# Shaping a minibinder against a Macrococcus acetyltransferase

An asparagine sits in the middle of this binding site, on a helix that offers basic side chains to one side of it and hydrophobic ones to the other. The target is a GNAT family acetyltransferase from Macrococcus, and the binder is a helical miniprotein of 68 residues.

Target sequence: MRVRLREFNNIDDLKYGAKWYQNPRVLLGSEGKHIKCYDIETVKRMYKNLRVIGDVYIIEYFFDEVWIAVGDITLSQNILPIVIGDDRFVGQGIGKRALKLLIEIARFKQYEKLIVSKVFAYNINSQKLYESLGFIKKEQYTDTHGVLCFSYELIL

Starting binder: ETAREEIEEQIEVAAENPGEPHSEGDIYAMAELLKRAGYTREEVEAVMERARKYLPPGDVEKIERLLQ

Folding the sequences together gives this model.
Amino acid sequence: MRVRLREFNNIDDLKYGAKWYQNPRVLLGSEGKHIKCYDIETVKRMYKNLRVIGDVYIIEYFFDEVWIAVGDITLSQNILPIVIGDDRFVGQGIGKRALKLLIEIARFKQYEKLIVSKVFAYNINSQKLYESLGFIKKEQYTDTHGVLCFSYELIL
Amino acid sequence: ETAREEIEEQIEVAAENPGEPHSEGDIYAMAELLKRAGYTREEVEAVMERARKYLPPGDVEKIERLLQ
Repeated sequence: MRVRLREFNNIDDLKYGAKWYQNPRVLLGSEGKHIKCYDIETVKRMYKNLRVIGDVYIIEYFFDEVWIAVGDITLSQNILPIVIGDDRFVGQGIGKRALKLLIEIARFKQYEKLIVSKVFAYNINSQKLYESLGFIKKEQYTDTHGVLCFSYELIL
Repeated sequence: ETAREEIEEQIEVAAENPGEPHSEGDIYAMAELLKRAGYTREEVEAVMERARKYLPPGDVEKIERLLQ
């Protein structure tokens, strides 16, 4: 399995986010049950905000002799959003491989730890992903909509 | 300057959809922009009072805690 991360390019990569963030599966995992699909302006603002707080990467998967953009992942001090936006490639371990690569980038950039401030309790797949890479559940809390959430941390 | 312009844009977006929650990325970005803007304490309080008109109380509370 060949996975790589490359830096988000605001000119070339917006088209991928515009597609991924209209997908209900993506929004349910990242934003919750009540979130509307993102229009292009909401996607632009989302990436702009993520770049304020961190480094945004495109997840690419080598398939059929080409690198395909399949998702995004962000390195920041307090959150670690990850999306596999292409339904064809969900459930194949790409997210785990991408997170492994992000951990190495974080070590290179001398982060002391990685924090995932919010994982919905109903998002079992995300919990398993973080735990499989050594993240430890730190807090349990209820968000503003009454949904049970966990936070995670990995000491680097 | 740019941070102040981005803050104003965020308030305008919130005003278009009052009471709608924002992502964690949006909340952390708003707090970071407020830190970078070079505002006095009074100016931050004024911005937060405007934001309170449109944002859910939980989102406002989180931004305020991040500014501590």

That asparagine is target Asn49. The binder's first helix lies against target Arg45 and Lys48, while its second covers Asn49, Val52 and Ile53 and reaches the loop carrying Asn78 and Ile79. All structures and binding outcomes here are predicted, and none is measured. Each mutant is compared with the parent, the best design so far.

## V13Y/Y28G/L33F

Binder Val13 rests on target Arg45, Tyr28 on Ile53, Asn78 and Ile79, and Leu33 on Val52. The mutant is far inferior by the score and is set aside. Both new aromatics keep their predecessors' partners, but Gly28 hardly reaches its patch. Elsewhere, binder Arg65 gains a salt bridge to target Glu139, and binder Glu6 stops packing against Lys48. Losing the tyrosine ring to a helix-weakening glycine is a plausible cost, though Phe33 may contribute.

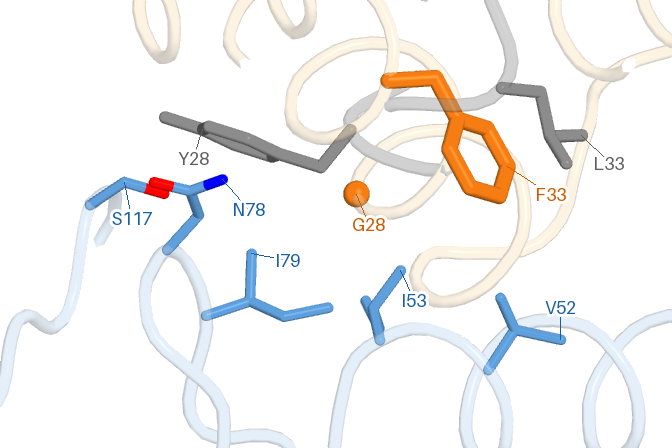
Y28G and L33F near target Val52, Ile53, Asn78 and Ile79, with old side chains gray, new ones orange and target residues blue. Here and below, any dashes link polar atoms that lie close in one sampled model; the text goes by what most predictions agree on, which may be fewer bonds.

## V13Y/E24Y/A29L

Besides the Val13 contact with target Arg45, this set alters binder Glu24, which lies against Ile79 and Lys118 and hydrogen-bonds to Ser117, and binder Ala29, which meets Asn49 and Val52. The calculation strongly disfavors it. No reliable binding pose emerges, so any explanation is tentative: tyrosine may disrupt the glutamate's polar contact, and leucine may crowd the target helix.

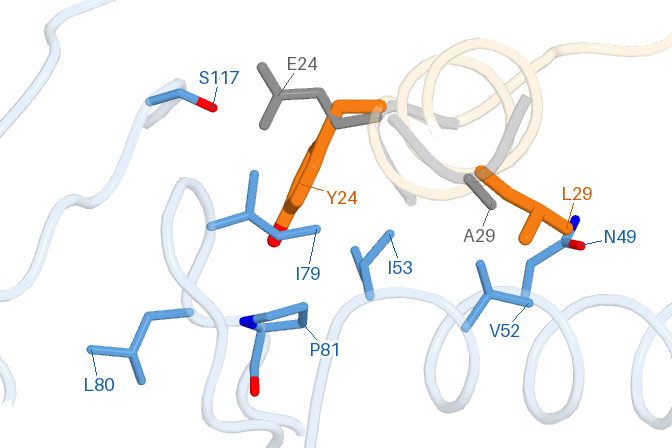
E24Y and A29L overlaid on the parent's pose, with target Asn49, Val52, Ile79 and Ser117.

## E9L/V13A/E24K

In the parent, Glu9 forms a salt bridge with target Lys48, Val13 touches Arg45, and Glu24 engages Ser117 and Lys118. This mutant underperforms badly in silico, and its placement is uncertain. I suspect electrostatics, since it removes acids beside target lysines and puts a positive charge where Lys118 would face it.

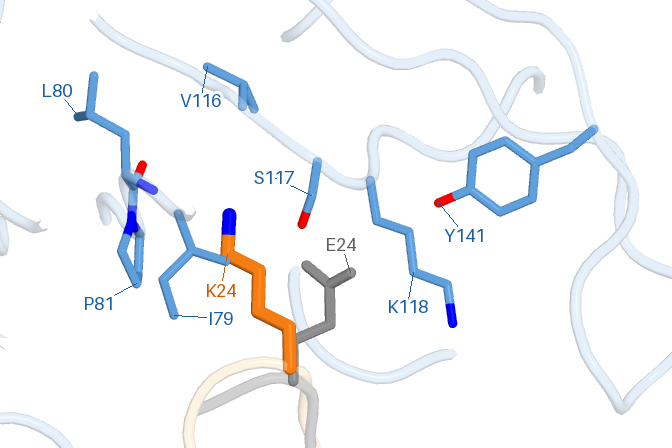
E24K superimposed on the parent's pose, beside target Ile79, Ser117 and Lys118.

## P21G/Y28Q/G58Y

Binder Pro21 sits in a loop against target His145, Tyr28 covers the Ile79 patch, and Gly58 in the fourth helix grazes Thr144. Together the substitutions are expected to hurt, so the parent stays. Gln28 keeps the tyrosine's partners and hydrogen-bonds to target Asn78, and Tyr58 settles on Thr144. However, Gly21 lets go of His145, and binder Glu24 loses its bond to Ser117. A looser loop may outweigh the added contacts.

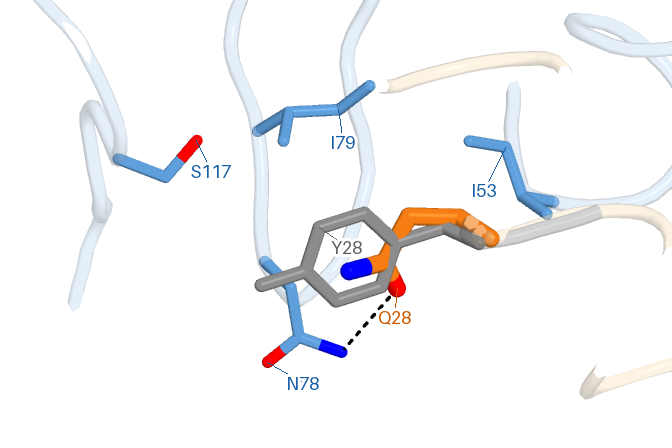
Y28Q among target Ile53, Asn78, Ile79 and Ser117.

## Q10Y/E24F/D26T

Binder Gln10 and Asp26 both hydrogen-bond to target Asn49, as Glu24 does to Ser117. By the score, replacing them gives a greatly inferior design. The complex is too uncertain to inspect, but disturbing these bonds together could remove much of what orients the binder.

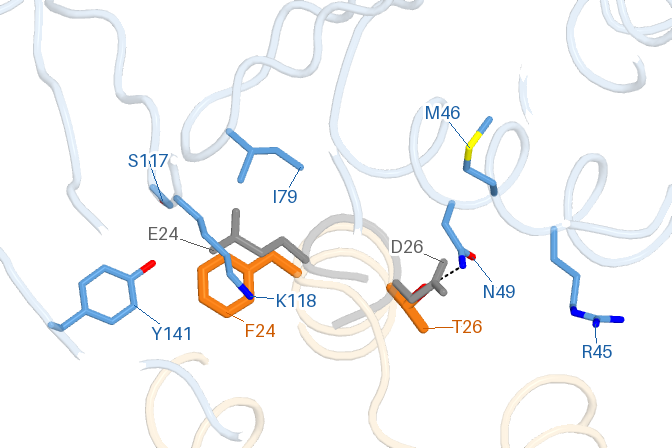
E24F and D26T with target Arg45, Asn49, Ser117 and Lys118.

## E6F/H22E/Y28S

Binder Glu6 packs and pairs with target Lys48, His22 has no stable partner, and Tyr28 spans Ile53, Asn78 and Ile79. The combination is heavily disfavored by the calculation, which finds no dependable docking arrangement. Serine is probably too small to replace the ring, although the other substitutions may share the blame.

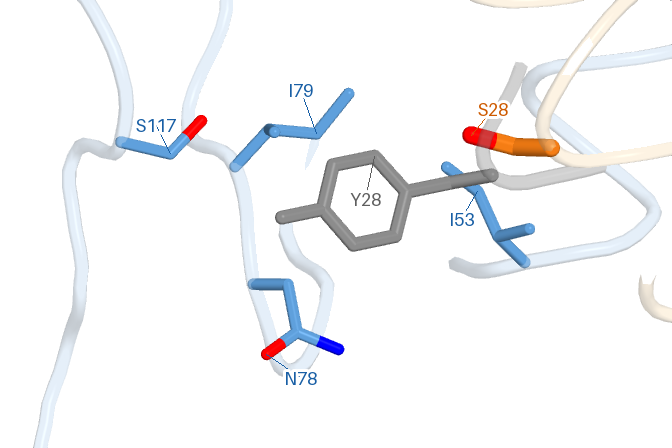
Y28S placed on the parent's pose, facing target Ile53, Asn78 and Ile79.

## E6D/D26E/R36P

Here the original residues are binder Glu6 at target Lys48, Asp26 at Asn49, and Arg36, which hydrogen-bonds to the backbone of Val52. In silico the mutant underperforms by a wide margin and cannot be positioned with confidence. Proline cannot donate that hydrogen bond and tends to break helices, while the longer acid at 26 might overshoot Asn49.

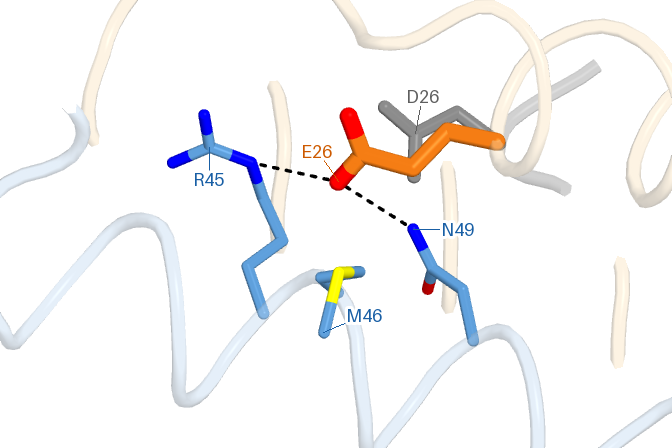
D26E beside target Arg45, Met46 and Asn49.

## Q10D/E24F/L33M

Binder Gln10 bonds to target Asn49, Glu24 bonds to Ser117, and Leu33 leans on Val52. These changes are expected to hurt severely, leaving the starting design as parent. There is no trustworthy pose to read. Loss of Glu24 is a recurring suspect, but again it comes with other substitutions.

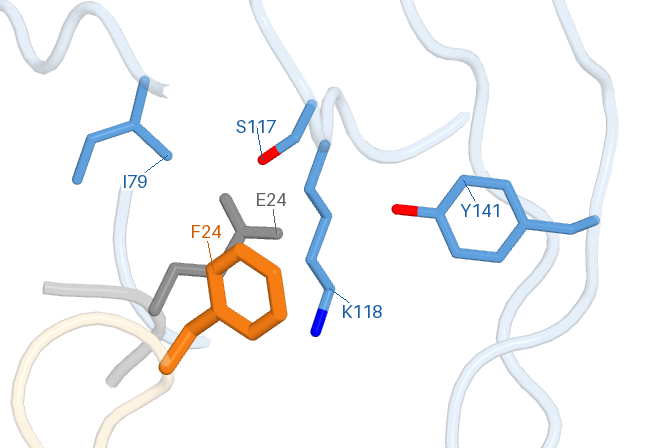
E24F mapped onto the parent's pose, near target Ile79, Ser117, Lys118 and Tyr141.

## G25I

Gly25, in the binder's second helix, only skims target Asn49, Leu50, Ile53 and Ile79. Isoleucine is favored by the calculation, and this mutant becomes the parent. The new side chain packs against Asn49 and Leu50, although binder Tyr28 gives up its contact with Ile53. The gain belongs to this substitution alone, and probably comes from filling a largely hydrophobic gap and replacing a flexible helical glycine.

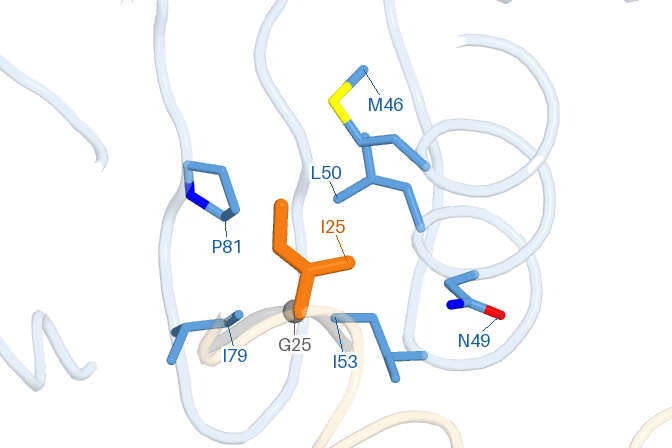
G25I surrounded by target Asn49, Leu50, Ile53 and Ile79.

## I25V

Binder Ile25, which contacts target Asn49 and Leu50, is shortened by a carbon. The score is essentially unchanged, and the parent keeps isoleucine. Valine reaches the same residues, suggesting that the branched base of the side chain does most of the work.

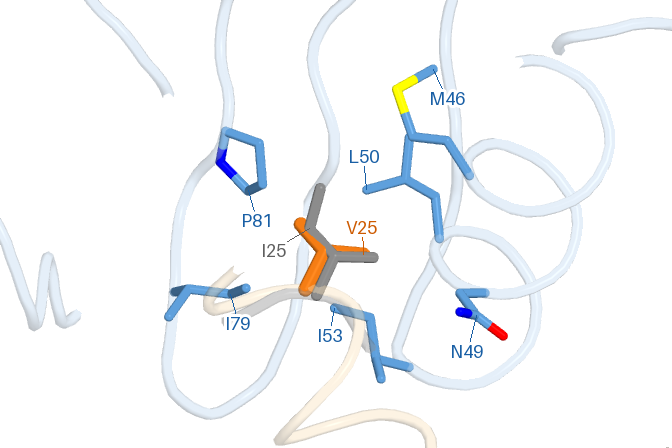
I25V next to target Met46, Asn49 and Leu50.

## S23L/I25G/R41E

Binder Ser23 brushes target Glu31, Ile25 sits on Asn49 and Leu50, and Arg41 in the third helix makes no lasting target contact. The mutant is inferior by the score and is dropped. Leu23 picks up target Glu31, Tyr38 and Met46, and binder Tyr28 regains Ile53, but Gly25 is again left with only glancing contacts. Given the G25I result, the reopened gap is the likeliest cause.

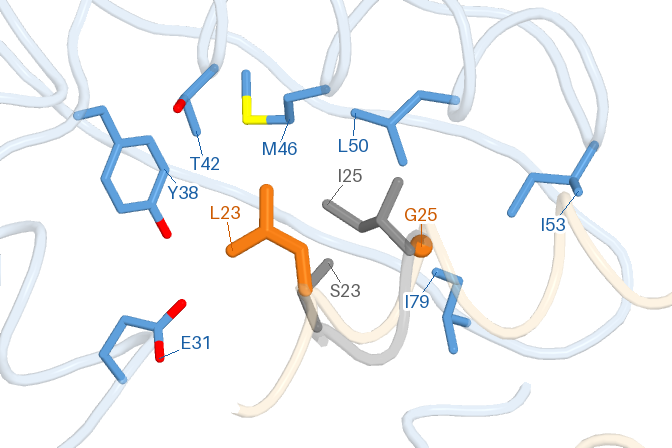
I25G and S23L with target Glu31, Tyr38, Met46 and Leu50.

## Y28V/A29V/R36W

Along the parent's second helix, Tyr28 touches target Asn78 and Ile79, Ala29 touches Asn49 and Val52, and Arg36 bonds to the Val52 backbone. The calculation disfavors this set sharply and gives no convincing pose. Valine may be too short at 28 and too bulky at 29, and tryptophan is unlikely to reproduce arginine's bonding geometry.

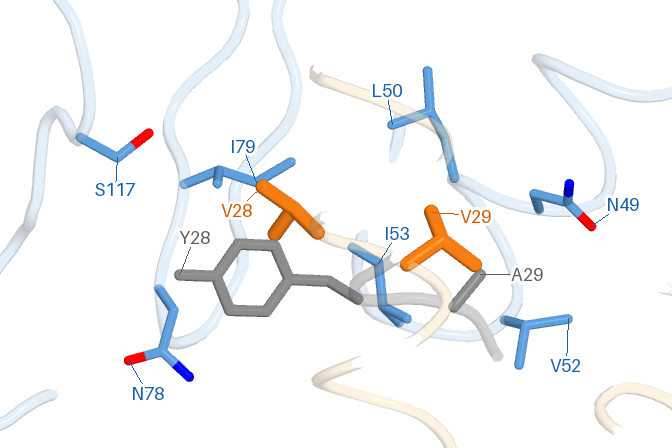
A29V and Y28V opposite target Asn49, Val52, Asn78 and Ile79.

## E6I/S23N/E24I

In the current parent, Glu6 lies on target Lys48, Ser23 just reaches Glu31, and Glu24 bonds to Ser117 while touching Lys118. The result is much inferior by the score. Ile6 retains Lys48, Asn23 hydrogen-bonds to Glu31, and Ile24 contacts Ile79 in place of Ser117 and Lys118. The binder also shifts on the target, consistent with Glu24 helping to hold it in register.

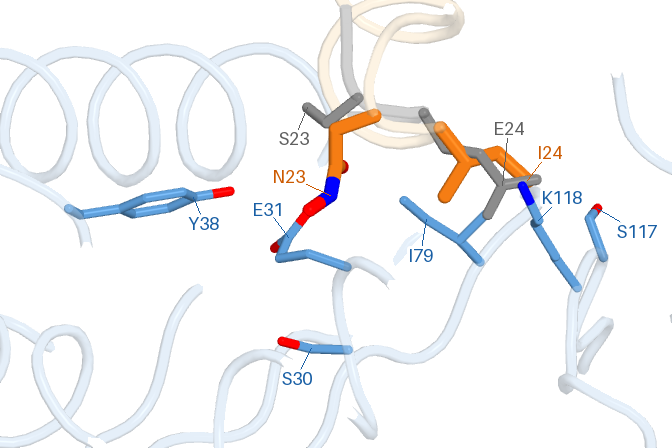
E24I and S23N near target Glu31, Ile79, Ser117 and Lys118.

## E6D/H22A/P56L

Binder Glu6 rests against target Lys48, whereas the loop residues His22 and Pro56 have no consistent target partners. This mutant outperforms the parent in silico, and all three substitutions carry forward. Asp6 forms a salt bridge with Lys48, while Ala22 and Leu56 still lack steady contacts. The charge pair may help, but effects within the binder's loops cannot be separated from it. The result also suggests that E6D was not the main problem in E6D/D26E/R36P.

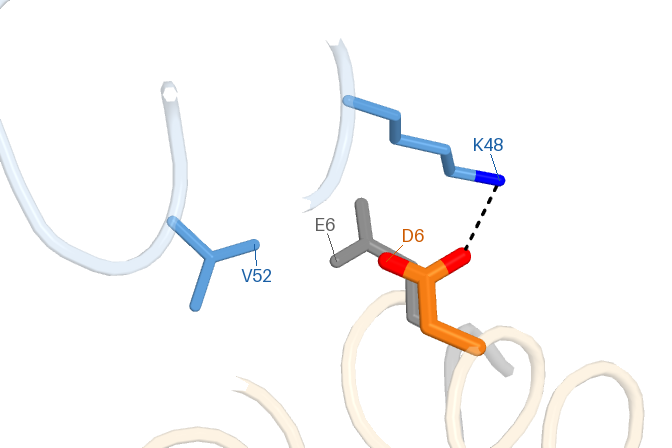
E6D alongside target Lys48 and Val52.

## L33F

Binder Leu33 makes a hydrophobic contact with target Val52. Phenylalanine alone is expected to hurt greatly, so leucine stays. The binder no longer has a well-defined position, possibly because the rigid ring cannot fit between the helices. This substitution could therefore explain part of the loss in V13Y/Y28G/L33F.

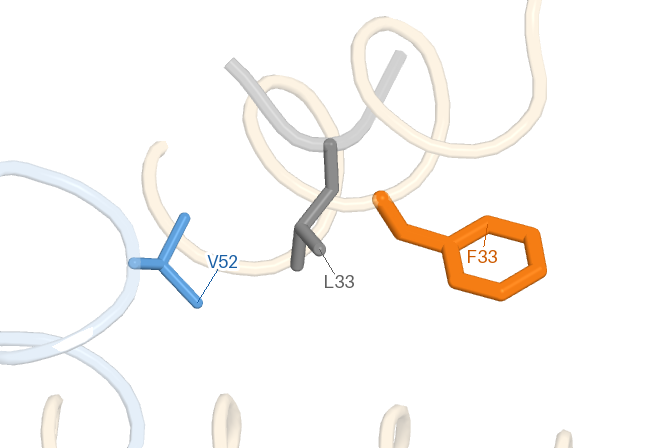
L33F overlaid on the parent's pose at target Val52.

## E9D/E20R/S23A

Binder Glu9 pairs with target Lys48, while Glu20 and Ser23 lightly touch Lys36 and Glu31, respectively. The mutant is strongly disfavored by the calculation and is not kept. Asp9 preserves the salt bridge, but Arg20 lands near target Arg45 and Ala23 has no stable contact. Binder Glu24 also loses Ile79 as Tyr28 recovers Ile53. Repulsion between the arginines is my leading explanation.

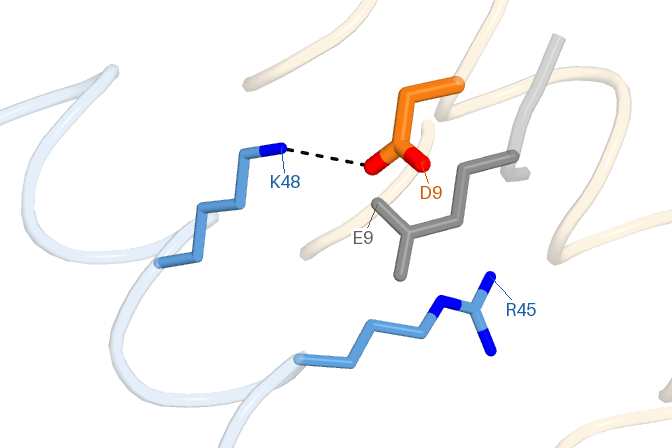
E9D with target Arg45 and Lys48.

## D6M/Q10L/I25V

Binder Asp6 has its salt bridge to target Lys48, Gln10 hydrogen-bonds to Asn49, and Ile25 packs against Asn49 and Leu50. The mutant is superior by the score and replaces the parent. Met6 lies across Lys48 and Val52, Leu10 scarcely reaches Asn49, and Val25 keeps the isoleucine's partners. Binder Glu1 now packs and pairs with Lys48, and Tyr28 regains Ile53. Since I25V was neutral earlier, the gain probably arises in the first helix, perhaps because methionine adds packing while Glu1 takes over the salt bridge.

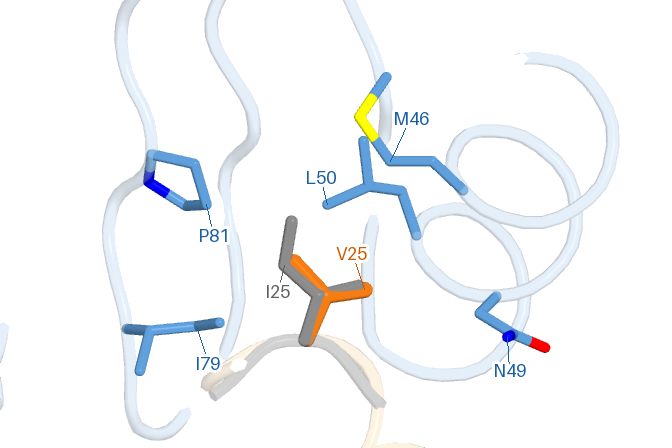
I25V among target Met46, Asn49, Leu50 and Ile79.

## E6M/Q10L/H22A/G25V/P56L relative to the start

That last mutant is the best design overall, and is far superior to the start by the score. Its predicted interface is confident.

Final binder: ETAREMIEELIEVAAENPGEPASEVDIYAMAELLKRAGYTREEVEAVMERARKYLLPGDVEKIERLLQ

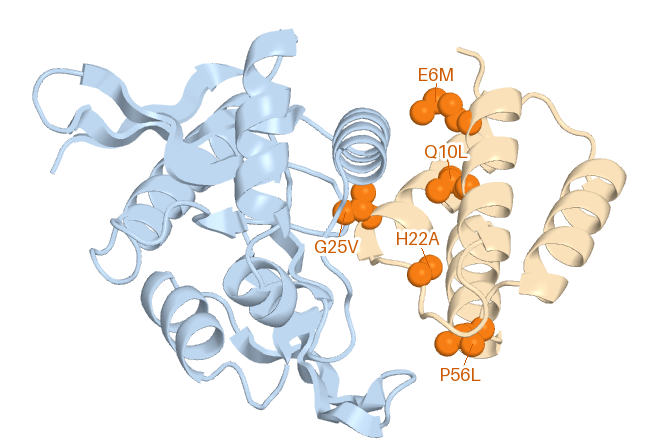
The whole final complex, with the target pale blue, the binder pale orange and side chains that differ from the start as orange spheres.

The predictions favor an interface carried by the binder's second helix. The clearest preference is for a branched hydrophobic residue at 25, valine or isoleucine, against target Asn49 and Leu50, and for leucine over phenylalanine at 33, against Val52. Combined substitutions give less direct support for keeping binder Glu24 at target Ser117 and Lys118, Asp26 at Asn49, Tyr28 over Ile53, Asn78 and Ile79, a small Ala29, and Arg36 at the Val52 backbone.

Around the first helix, the favored arrangement pairs target Lys48 with acids at binder positions 1 and 9, lays methionine at 6 across Lys48 and Val52, and keeps Val13 on Arg45. The Gln10 hydrogen bond appears dispensable in that setting. The predictions argue against glycine at 25 and phenylalanine at 33 and, more tentatively, against replacing Glu24, shrinking Tyr28, putting proline in the second helix, or bringing positive charge near target Arg45 or Lys118.